Engineer: How does a nanobody grip a mostly helical surface where greasy side chains lie among hydroxyls and charges, and every polar group it covers needs a new partner? The target is the Clp protease adapter ClpS from a Planctomycetota bacterium: MTSDDPPTTDPSREEERESSVALEEQLDHLWKVIVWNDPVNLMTYVVYVIQRLFGYSIEKATKMMLEIHNDGKSIVKITEREKGERYIASLHSFGLQATMEKER

The starting nanobody, numbered sequentially rather than by an antibody scheme, is: QVQLVESGGRLVQTGGSLRLSCAASGDTSSIFLSGWFRQAPGKEREFVAAIFRSSGITYYADSVAGRFTISRDNAKNTVALQMNSLKPEDTAIYYCAAFALYPDGSGSDYWGQGTQVTVSS

The two are predicted to dock like this:
């Protein structure tokens, strides 16, 4: 859910262009927060950490844990750079292997 | 503590069907997810199927989707895996798994001892 959904109630070409540019700039600043498979950590622990940090339902957190096991990784959040960096630090503090990369 | 005991593994022909069962005993009250994993010789253990205790939502590995069905009987504390259209690639030791989360944030991964499924050409 984004906070700057277009369009306006009375759009103009300049307002539409500005809204489109703002959306593109927001997307250009988005980063994937990725958790990688790690044979040291219990699968239940991975579920716990994901729930704690992101507030996801147990079903969503478990699906992500299964993706980590099956595919080697899961994208657990897409967010702006500074928030992503804080998530990475938190994930590392819980002992999970995590990286971030630009979405685009 | 939870103990898991699998049964039903055997030799079957390609295209055949087989039903595995897993009985859980002990304190199962904190289990939120039950499932099946498998390990073929020389390969890492891979996920097969899972079912959520409360919602009953199921999740399947792509390699078995449409052929395998996981189901659960909460009254009997059993989980079953119906395997249809079996292929030689399904040959593996199949492990029942159960996952528990406790209020203090701790958790446990429980594993059975495995049951061998062999699919012949």
């Amino acid at each position: 859910m984004t906070s700057d959904d277009p369009p306006t109630t009375d759009p103009s070409r300049e307002e539409e262009r500005e809204s489109s540019v703002a959306l593109e700039e927001q997307l250009d600043h988005l980063w994937k927060v990725i958790v990688w498979n790690d044979p040291v950590n219990l699968m239940t622990y991975v579920v716990y950490v994901i729930q704690r940090l992101f507030g996801y339902s147990i079903e969503k957190a478990t699906k992500m844990m299964l993706e980590i096991h099956n595919d080697g990784k899961s994208i657990v959040k897409i967010t702006e750079r500074e928030k992503g960096e804080r998530y990475i630090a938190s994930l590392h503090s819980f002992g999970l292997q995590a990286t971030m990369e630009k979405e685009r | 503590q939870v103990q898991l005991v699998e049964s039903g593994g055997r030799l079957v022909q390609t295209g055949g069907s087989l039903r595995l069962s897993c009985a859980a005993s002990g304190d199962t009250s904190s289990i939120f997810l039950s499932g099946w994993f498998r390990q073929a010789p020389g390969k890492e253990r891979e996920f097969v199927a899972a079912i959520f205790r409360s919602s009953g939502i199921t999740y399947y590995a792509d390699s078995v989707a449409g052929r395998f069905t996981i189901s659960r009987d909460n009254a009997k504390n059993t989980v079953a895996l119906q395997m249809n259209s079996l292929k030689p690639e399904d040959t593996a030791i199949y492990y029942c798994a159960a996952f528990a989360l406790y209020p203090d944030g701790s958790g446990s991964d429980y594993w059975g001892q495995g049951t061998q499924v062999t699919v012949s050409s």

Analyst: It has to match both shape and hydrogen bonding. All structures and binding effects here are computed, with none measured. Each mutant is compared with the parent sequence, the best design up to that point.

Engineer: What does p.Gly107Gln/p.Asp109Phe do in the binder's CDR3?

Analyst: It is predicted to impair binding severely, leaving no reliable pose. In the parent, Gly107 only grazes the target, but Asp109 hydrogen-bonds to target Thr44 and the backbone of Met43 and Thr44. A carboxylate suits that start of a helix, and phenylalanine cannot replace those bonds, though either substitution could contribute.

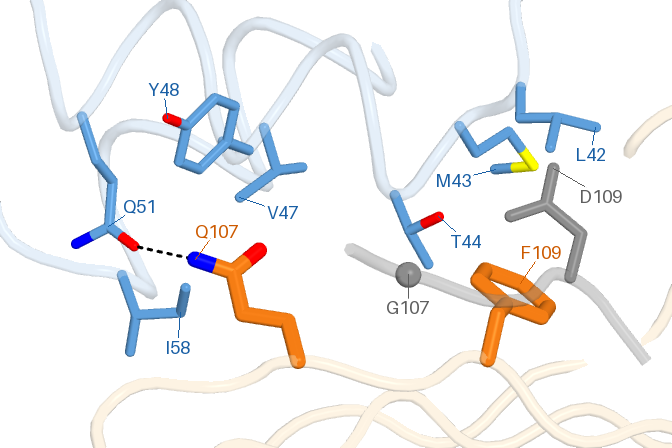
Substitutions p.Gly107Gln/p.Asp109Phe near target Leu42, Met43 and Thr44, with old side chains gray, new ones orange and target residues blue. Only one of the repeated predictions is pictured each time, with dashes for its possible hydrogen bonds; the text follows the consensus of the predictions, so the two can differ.

Engineer: And p.Phe32Leu/p.Ser108Tyr?

Analyst: Binding is predicted to be greatly impaired, with no dependable placement. Phe32 in CDR1 normally rests on target Val47 and Ile58, while the backbone of Ser108 bonds to target Thr44. Leucine may underfill the first spot, or tyrosine crowd the second.

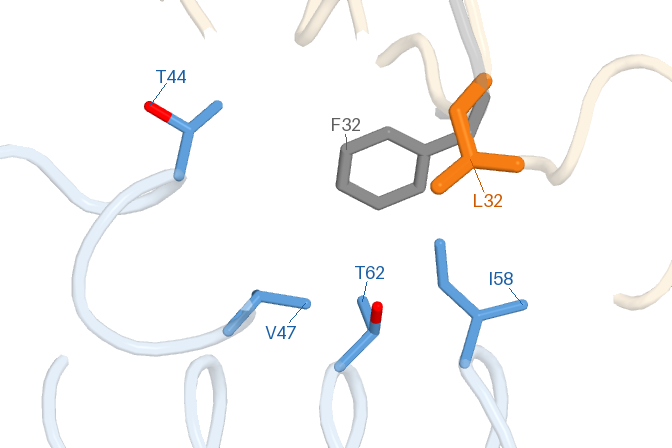
Substitution p.Phe32Leu overlaid on the parent's pose, near target Val47 and Ile58.

Engineer: What about p.Leu101Ile/p.Ser108Ala?

Analyst: Predicted binding is essentially unchanged, so the parent stays. Leu101 lies against target Thr44, whereas isoleucine only brushes it and its neighbors. Ala108 keeps the backbone hydrogen bond, suggesting that the serine hydroxyl is dispensable.

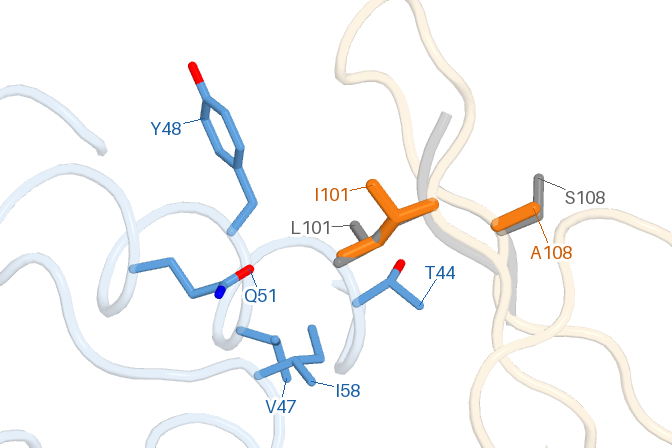
Substitutions p.Leu101Ile/p.Ser108Ala near target Thr44, Val47, Gln51 and Ile58.

Engineer: How does p.Phe32Tyr/p.Gly105Asp fare?

Analyst: The pair is predicted to impair binding heavily, and the pose becomes uncertain. It adds a hydroxyl to the ring facing the target's nonpolar Val47 and Ile58, and a charge where Gly105 skims target Tyr48. Either could be costly to shield from water.

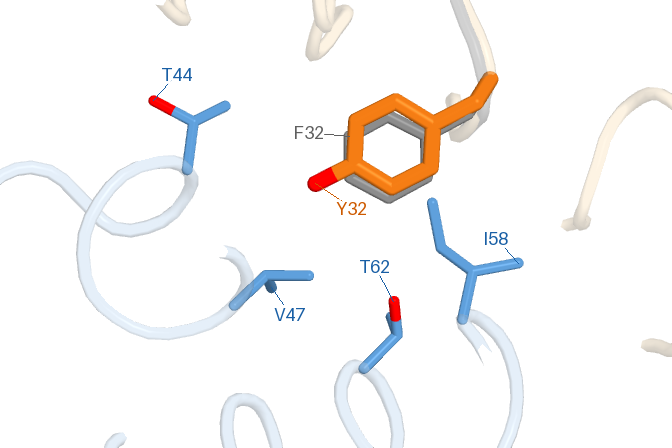
Substitution p.Phe32Tyr overlaid on the parent's pose, beside target Val47, Ile58 and Thr62.

Engineer: Take p.Ala100His/p.Asp109Trp.

Analyst: It is predicted to impair binding drastically, and no credible complex emerges. Ala100 has only a glancing contact with target Thr44, so histidine may not fit, and tryptophan removes the carboxylate that bonds to the target's backbone.

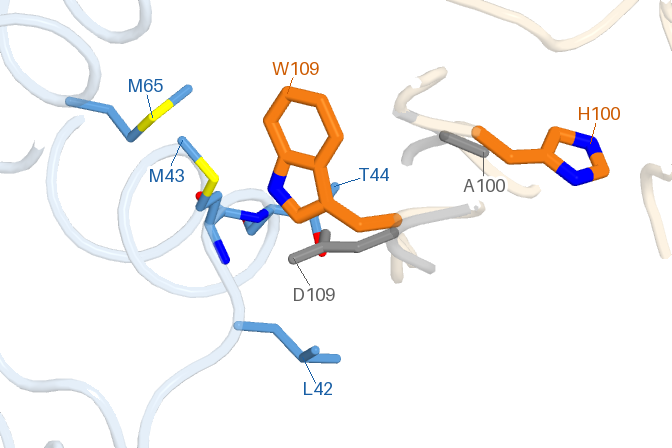
Substitutions p.Ala100His/p.Asp109Trp overlaid on the parent's pose, near target Met43 and Thr44.

Engineer: What happens with p.Phe52Ile/p.Ser108Ala?

Analyst: This is predicted to improve binding and becomes the parent sequence. In CDR2, Phe52 spans target Ile58, Glu59 and Thr62, while isoleucine settles on Thr62 alone, and the binder's Tyr59 now reaches that threonine too. Ala108 loses the backbone bond here. The smaller residue 52 may let CDR2 sit closer, but its effect is not isolated.

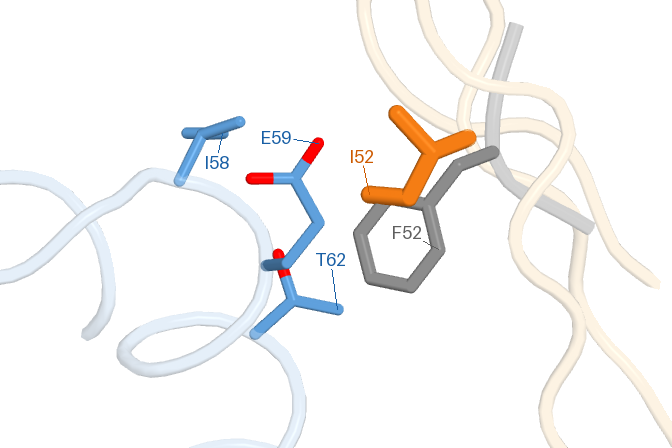
Substitution p.Phe52Ile beside target Ile58, Glu59 and Thr62.

Engineer: And p.Phe99Asn/p.Ala100Asn?

Analyst: Predicted binding is badly impaired, without a trustworthy pose. Phe99 in CDR3 covers target Met43 and Thr44, and a small polar amide probably makes a poor partner for methionine. Asn100 may add to the cost.

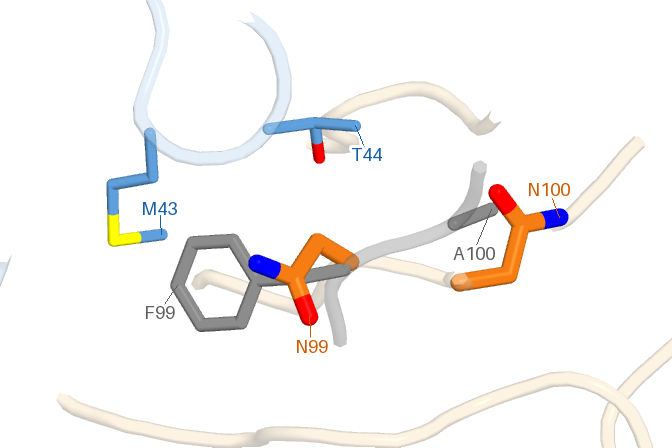
Substitutions p.Phe99Asn/p.Ala100Asn near target Met43 and Thr44.

Engineer: What comes of p.Leu33Phe/p.Ala100Val?

Analyst: It is predicted to impair binding sharply. Phe33 keeps leucine's contact with target Thr62 and adds Met65, while Val100 still just grazes target Thr44. The binder's Phe32 gains Thr44, but its Tyr59 leaves Thr62. The added bulk may shift the fit, though the contacts hardly explain so large a drop.

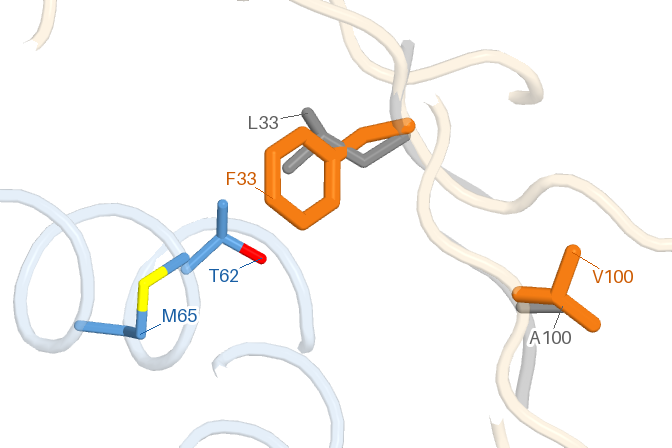
Substitutions p.Leu33Phe/p.Ala100Val with target Thr62 and Met65.

Engineer: How about p.Phe32Tyr/p.Leu33Tyr in CDR1?

Analyst: Binding is predicted to be severely impaired, and the nanobody finds no convincing position. The parent's two nonpolar side chains cover target Val47, Ile58 and Thr62, where two tyrosines may bring too much bulk and polarity.

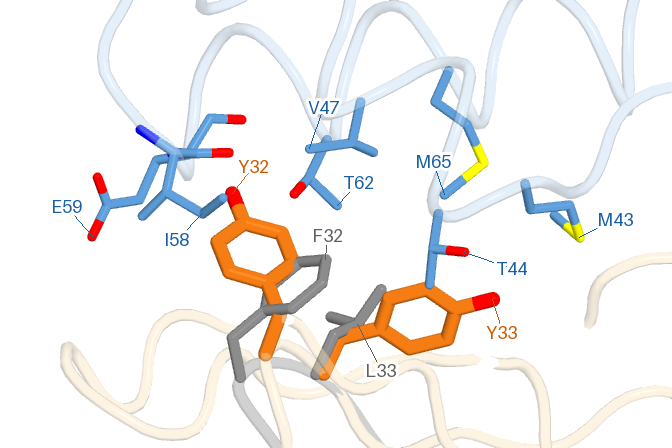
Substitutions p.Phe32Tyr/p.Leu33Tyr overlaid on the parent's pose, near target Val47, Ile58 and Thr62.

Engineer: And p.Ile57Ala/p.Ala108Thr?

Analyst: That mutant is predicted to impair binding greatly. Ile57 in CDR2 leans on target Glu59, whereas alanine makes no lasting contact, and the binder's Tyr59 slips off target Thr62. Thr108, like alanine, scarcely meets target Thr44. Lost CDR2 support is a plausible cause, as is branching at 108.

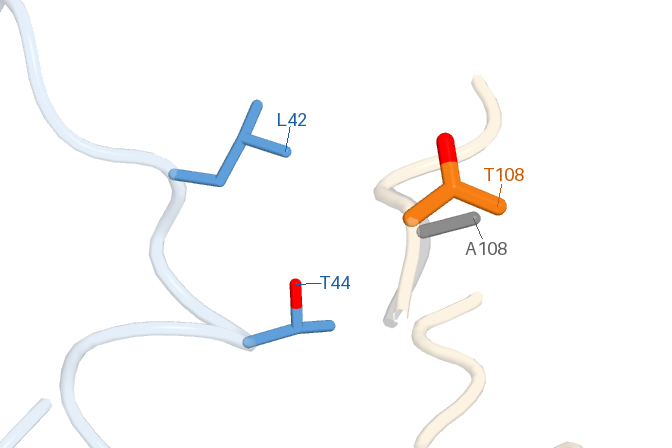
Substitution p.Ala108Thr near target Leu42 and Thr44.

Engineer: What does p.Tyr59Lys/p.Asp109Val do?

Analyst: It is predicted to impair binding heavily, with no reliable pose. The binder's Tyr59 hydrogen-bonds to the backbone of target Glu59 and lies across Thr62, Lys63 and Leu66. Lysine trades that ring for a positive charge near target Lys63, while valine removes Asp109's bonds, so two anchors are probably disturbed together.

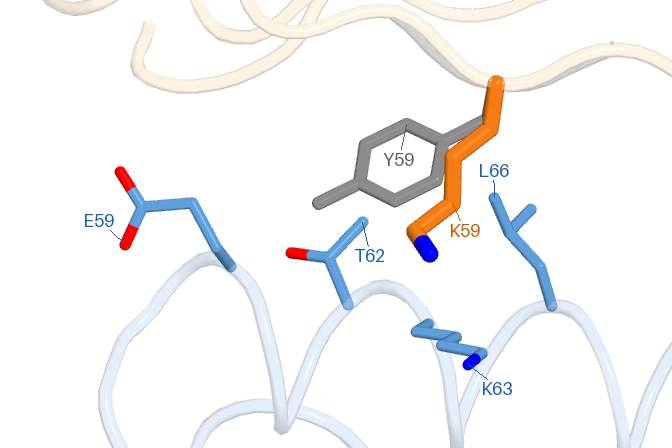
Substitution p.Tyr59Lys overlaid on the parent's pose, near target Glu59, Thr62, Lys63 and Leu66.

Engineer: Consider p.Ser54Asn/p.Phe99Ser.

Analyst: The pair is predicted to impair binding strongly. Residue 54 in CDR2 only skims target Glu59 either way, but Ser99 gives up phenylalanine's close fit on target Met43 and Thr44. The binder's Tyr59 also loses its hydrogen bond and some packing. New contacts from its Phe32, Leu33 and Phe47 apparently cannot compensate.

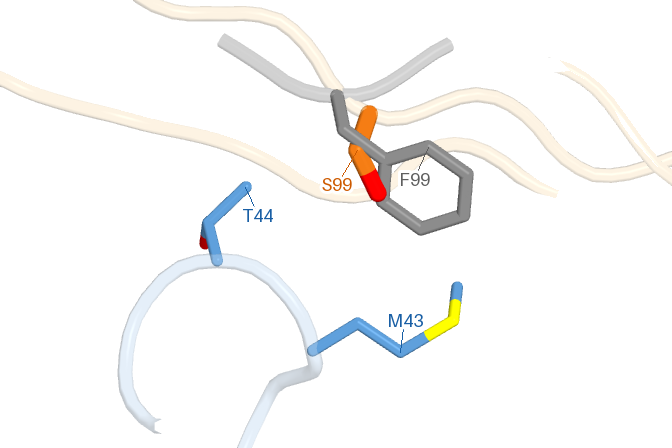
Substitution p.Phe99Ser beside target Met43 and Thr44.

Engineer: What about p.Tyr59Phe/p.Gly105Asn?

Analyst: It is predicted to impair binding, though more moderately. Phe59 retains the contacts with target Thr62, Lys63 and Leu66 but cannot bond to the backbone of Glu59. Asn105 now rests on target Tyr48, and the binder's Phe32 and Ala108 gain interactions with target Thr44. A decline despite those gains suggests that the hydroxyl matters, although Asn105 could be responsible.

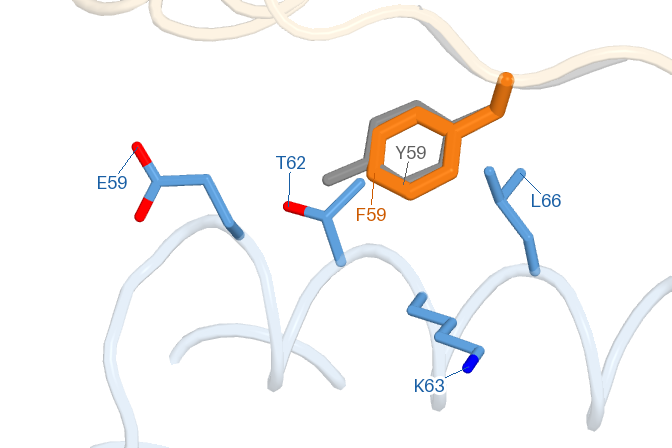
Substitution p.Tyr59Phe with target Glu59, Thr62, Lys63 and Leu66.

Engineer: And p.Ser30Gly/p.Ile57Thr?

Analyst: Binding is predicted to improve, and both substitutions enter the parent sequence. Residue 30 in CDR1 has no stable target contact before or after. Thr57 still leans on target Glu59, and its polarity may suit that charged neighbor. Ala108 regains its backbone bond to target Thr44 as Phe99 loses contact there, so the cause is uncertain.

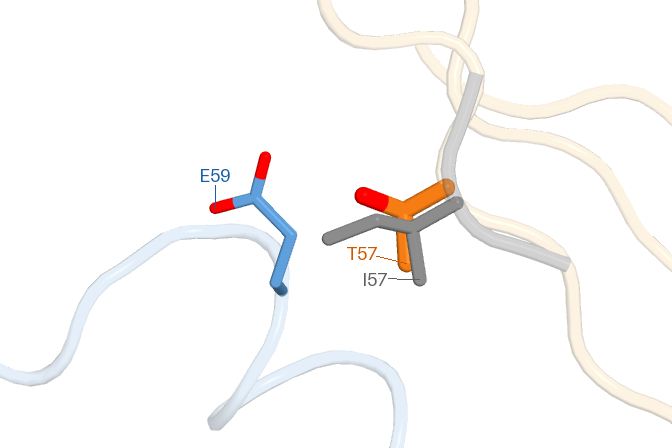
Substitution p.Ile57Thr beside target Glu59.

Engineer: How does p.Ala108Leu/p.Asp109Val compare?

Analyst: It is predicted to impair binding markedly, by a wide margin. Both new residues merely brush target Thr44, and their hydrogen bonds to the target disappear, as does Asp109's packing against target Leu42 and Met43. Phe99 recovers Thr44, but nonpolar contact seems no replacement for that polar network.

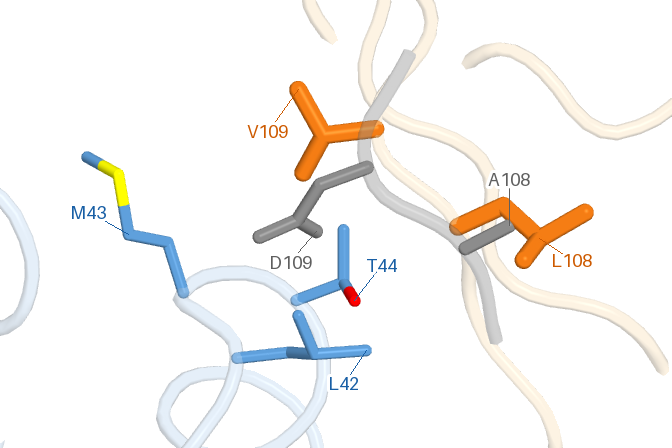
Substitutions p.Ala108Leu/p.Asp109Val near target Leu42, Met43 and Thr44.

Engineer: What happens with p.Gly107Leu/p.Ala108Gly?

Analyst: This is predicted to improve binding, making it the new parent sequence. Where Gly107 hardly reaches the target, leucine nestles against its Thr44, Tyr45 and Tyr48. Gly108 keeps the backbone bond, and Phe32 adds target Thr44. Leucine plausibly covers spare aromatic surface while glycine gives the loop room.

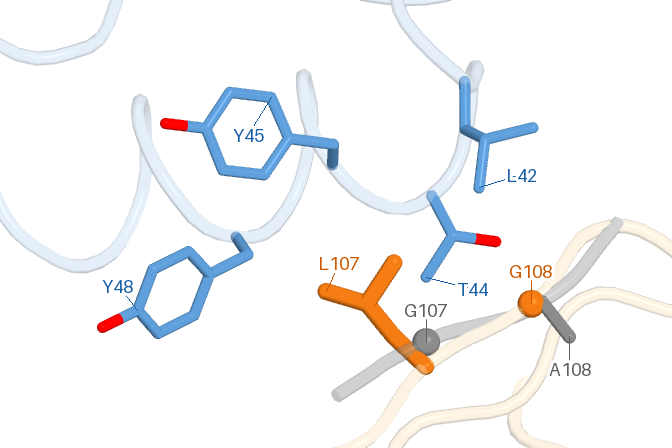
Substitutions p.Gly107Leu/p.Ala108Gly near target Thr44, Tyr45 and Tyr48.

Engineer: And p.Phe32Tyr/p.Gly108Arg?

Analyst: Predicted binding is greatly impaired. Tyr32 stays on target Val47 and Ile58 and gains a hydrogen bond to Thr62, but leaves Thr44, while the binder's Ile52 loses target Ile58. Arg108 preserves the backbone bond. The new hydroxyl may pull the ring out of place, or arginine may crowd the loop.

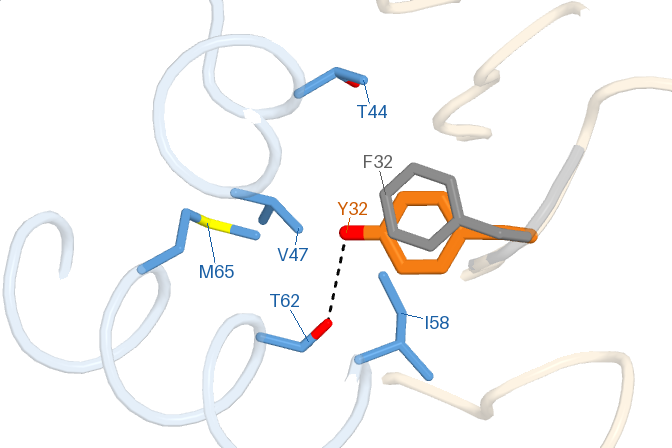
Substitution p.Phe32Tyr with target Thr44, Val47, Ile58 and Thr62.

Engineer: What about p.Phe32Ile/p.Thr57Val?

Analyst: It is predicted to impair binding. Ile32 only grazes target Thr44, Val47 and Ile58, which phenylalanine covers closely, and Leu101 loses its hold on Thr44. Val57 keeps threonine's contact with target Glu59 but lacks its hydroxyl. Looser packing at 32 is the more visible explanation.

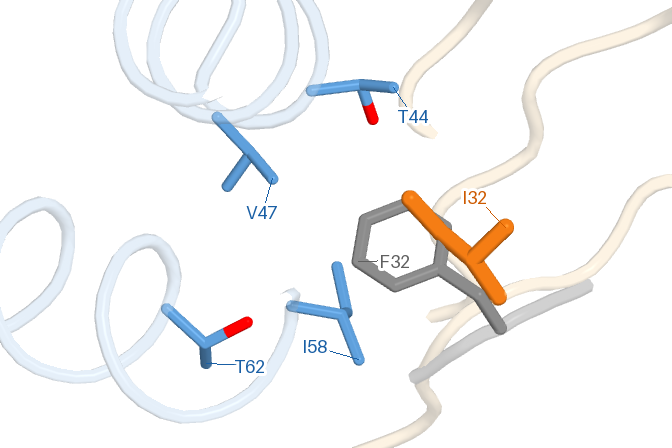
Substitution p.Phe32Ile near target Thr44, Val47 and Ile58.

Engineer: Which design comes out best overall?

Analyst: The one carrying p.Ser30Gly/p.Phe52Ile/p.Ile57Thr/p.Gly107Leu/p.Ser108Gly. It has a confidently modelled interface and is predicted to bind far better than the start: QVQLVESGGRLVQTGGSLRLSCAASGDTSGIFLSGWFRQAPGKEREFVAAIIRSSGTTYYADSVAGRFTISRDNAKNTVALQMNSLKPEDTAIYYCAAFALYPDGSLGDYWGQGTQVTVSS

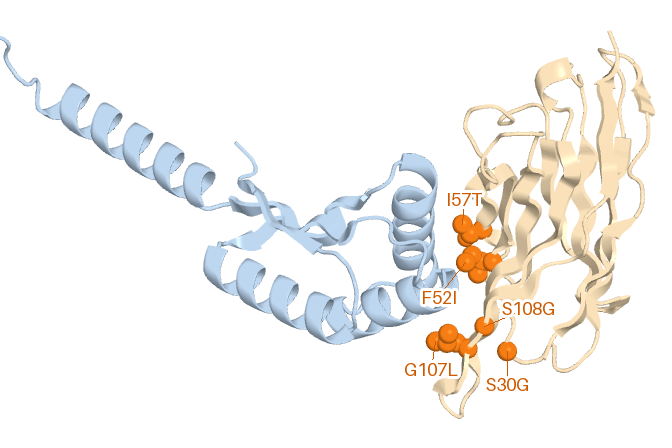
The whole final complex, with the target pale blue, the binder pale orange and side chains that differ from the start as orange spheres.

Engineer: So what does this target want from a binder?

Analyst: The predictions favor polar anchors surrounded by well-fitted nonpolar side chains, though paired substitutions leave individual credit uncertain. At the start of the target's Met43 helix, they favor the binder's Asp109 carboxylate, a small residue at 108, Phe99 over the methionine and Leu107 against target Tyr45 and Tyr48. Target Val47 and Ile58 suit Phe32, and target Thr62 suits the aliphatic Leu33 and Ile52.

The binder's Tyr59 supplies both a ring and a hydrogen bond, while its Ser55 bonds to target Glu59 and Thr57 rests against it. Framework Phe37 covers target Met43 and His69, and Phe47 covers target Leu66 and Asn70, although neither is varied. The predictions argue against nonpolar replacements at 109, small polar residues at 99, extra bulk at 33, 100 or 108, and tyrosine or aliphatic residues at 32.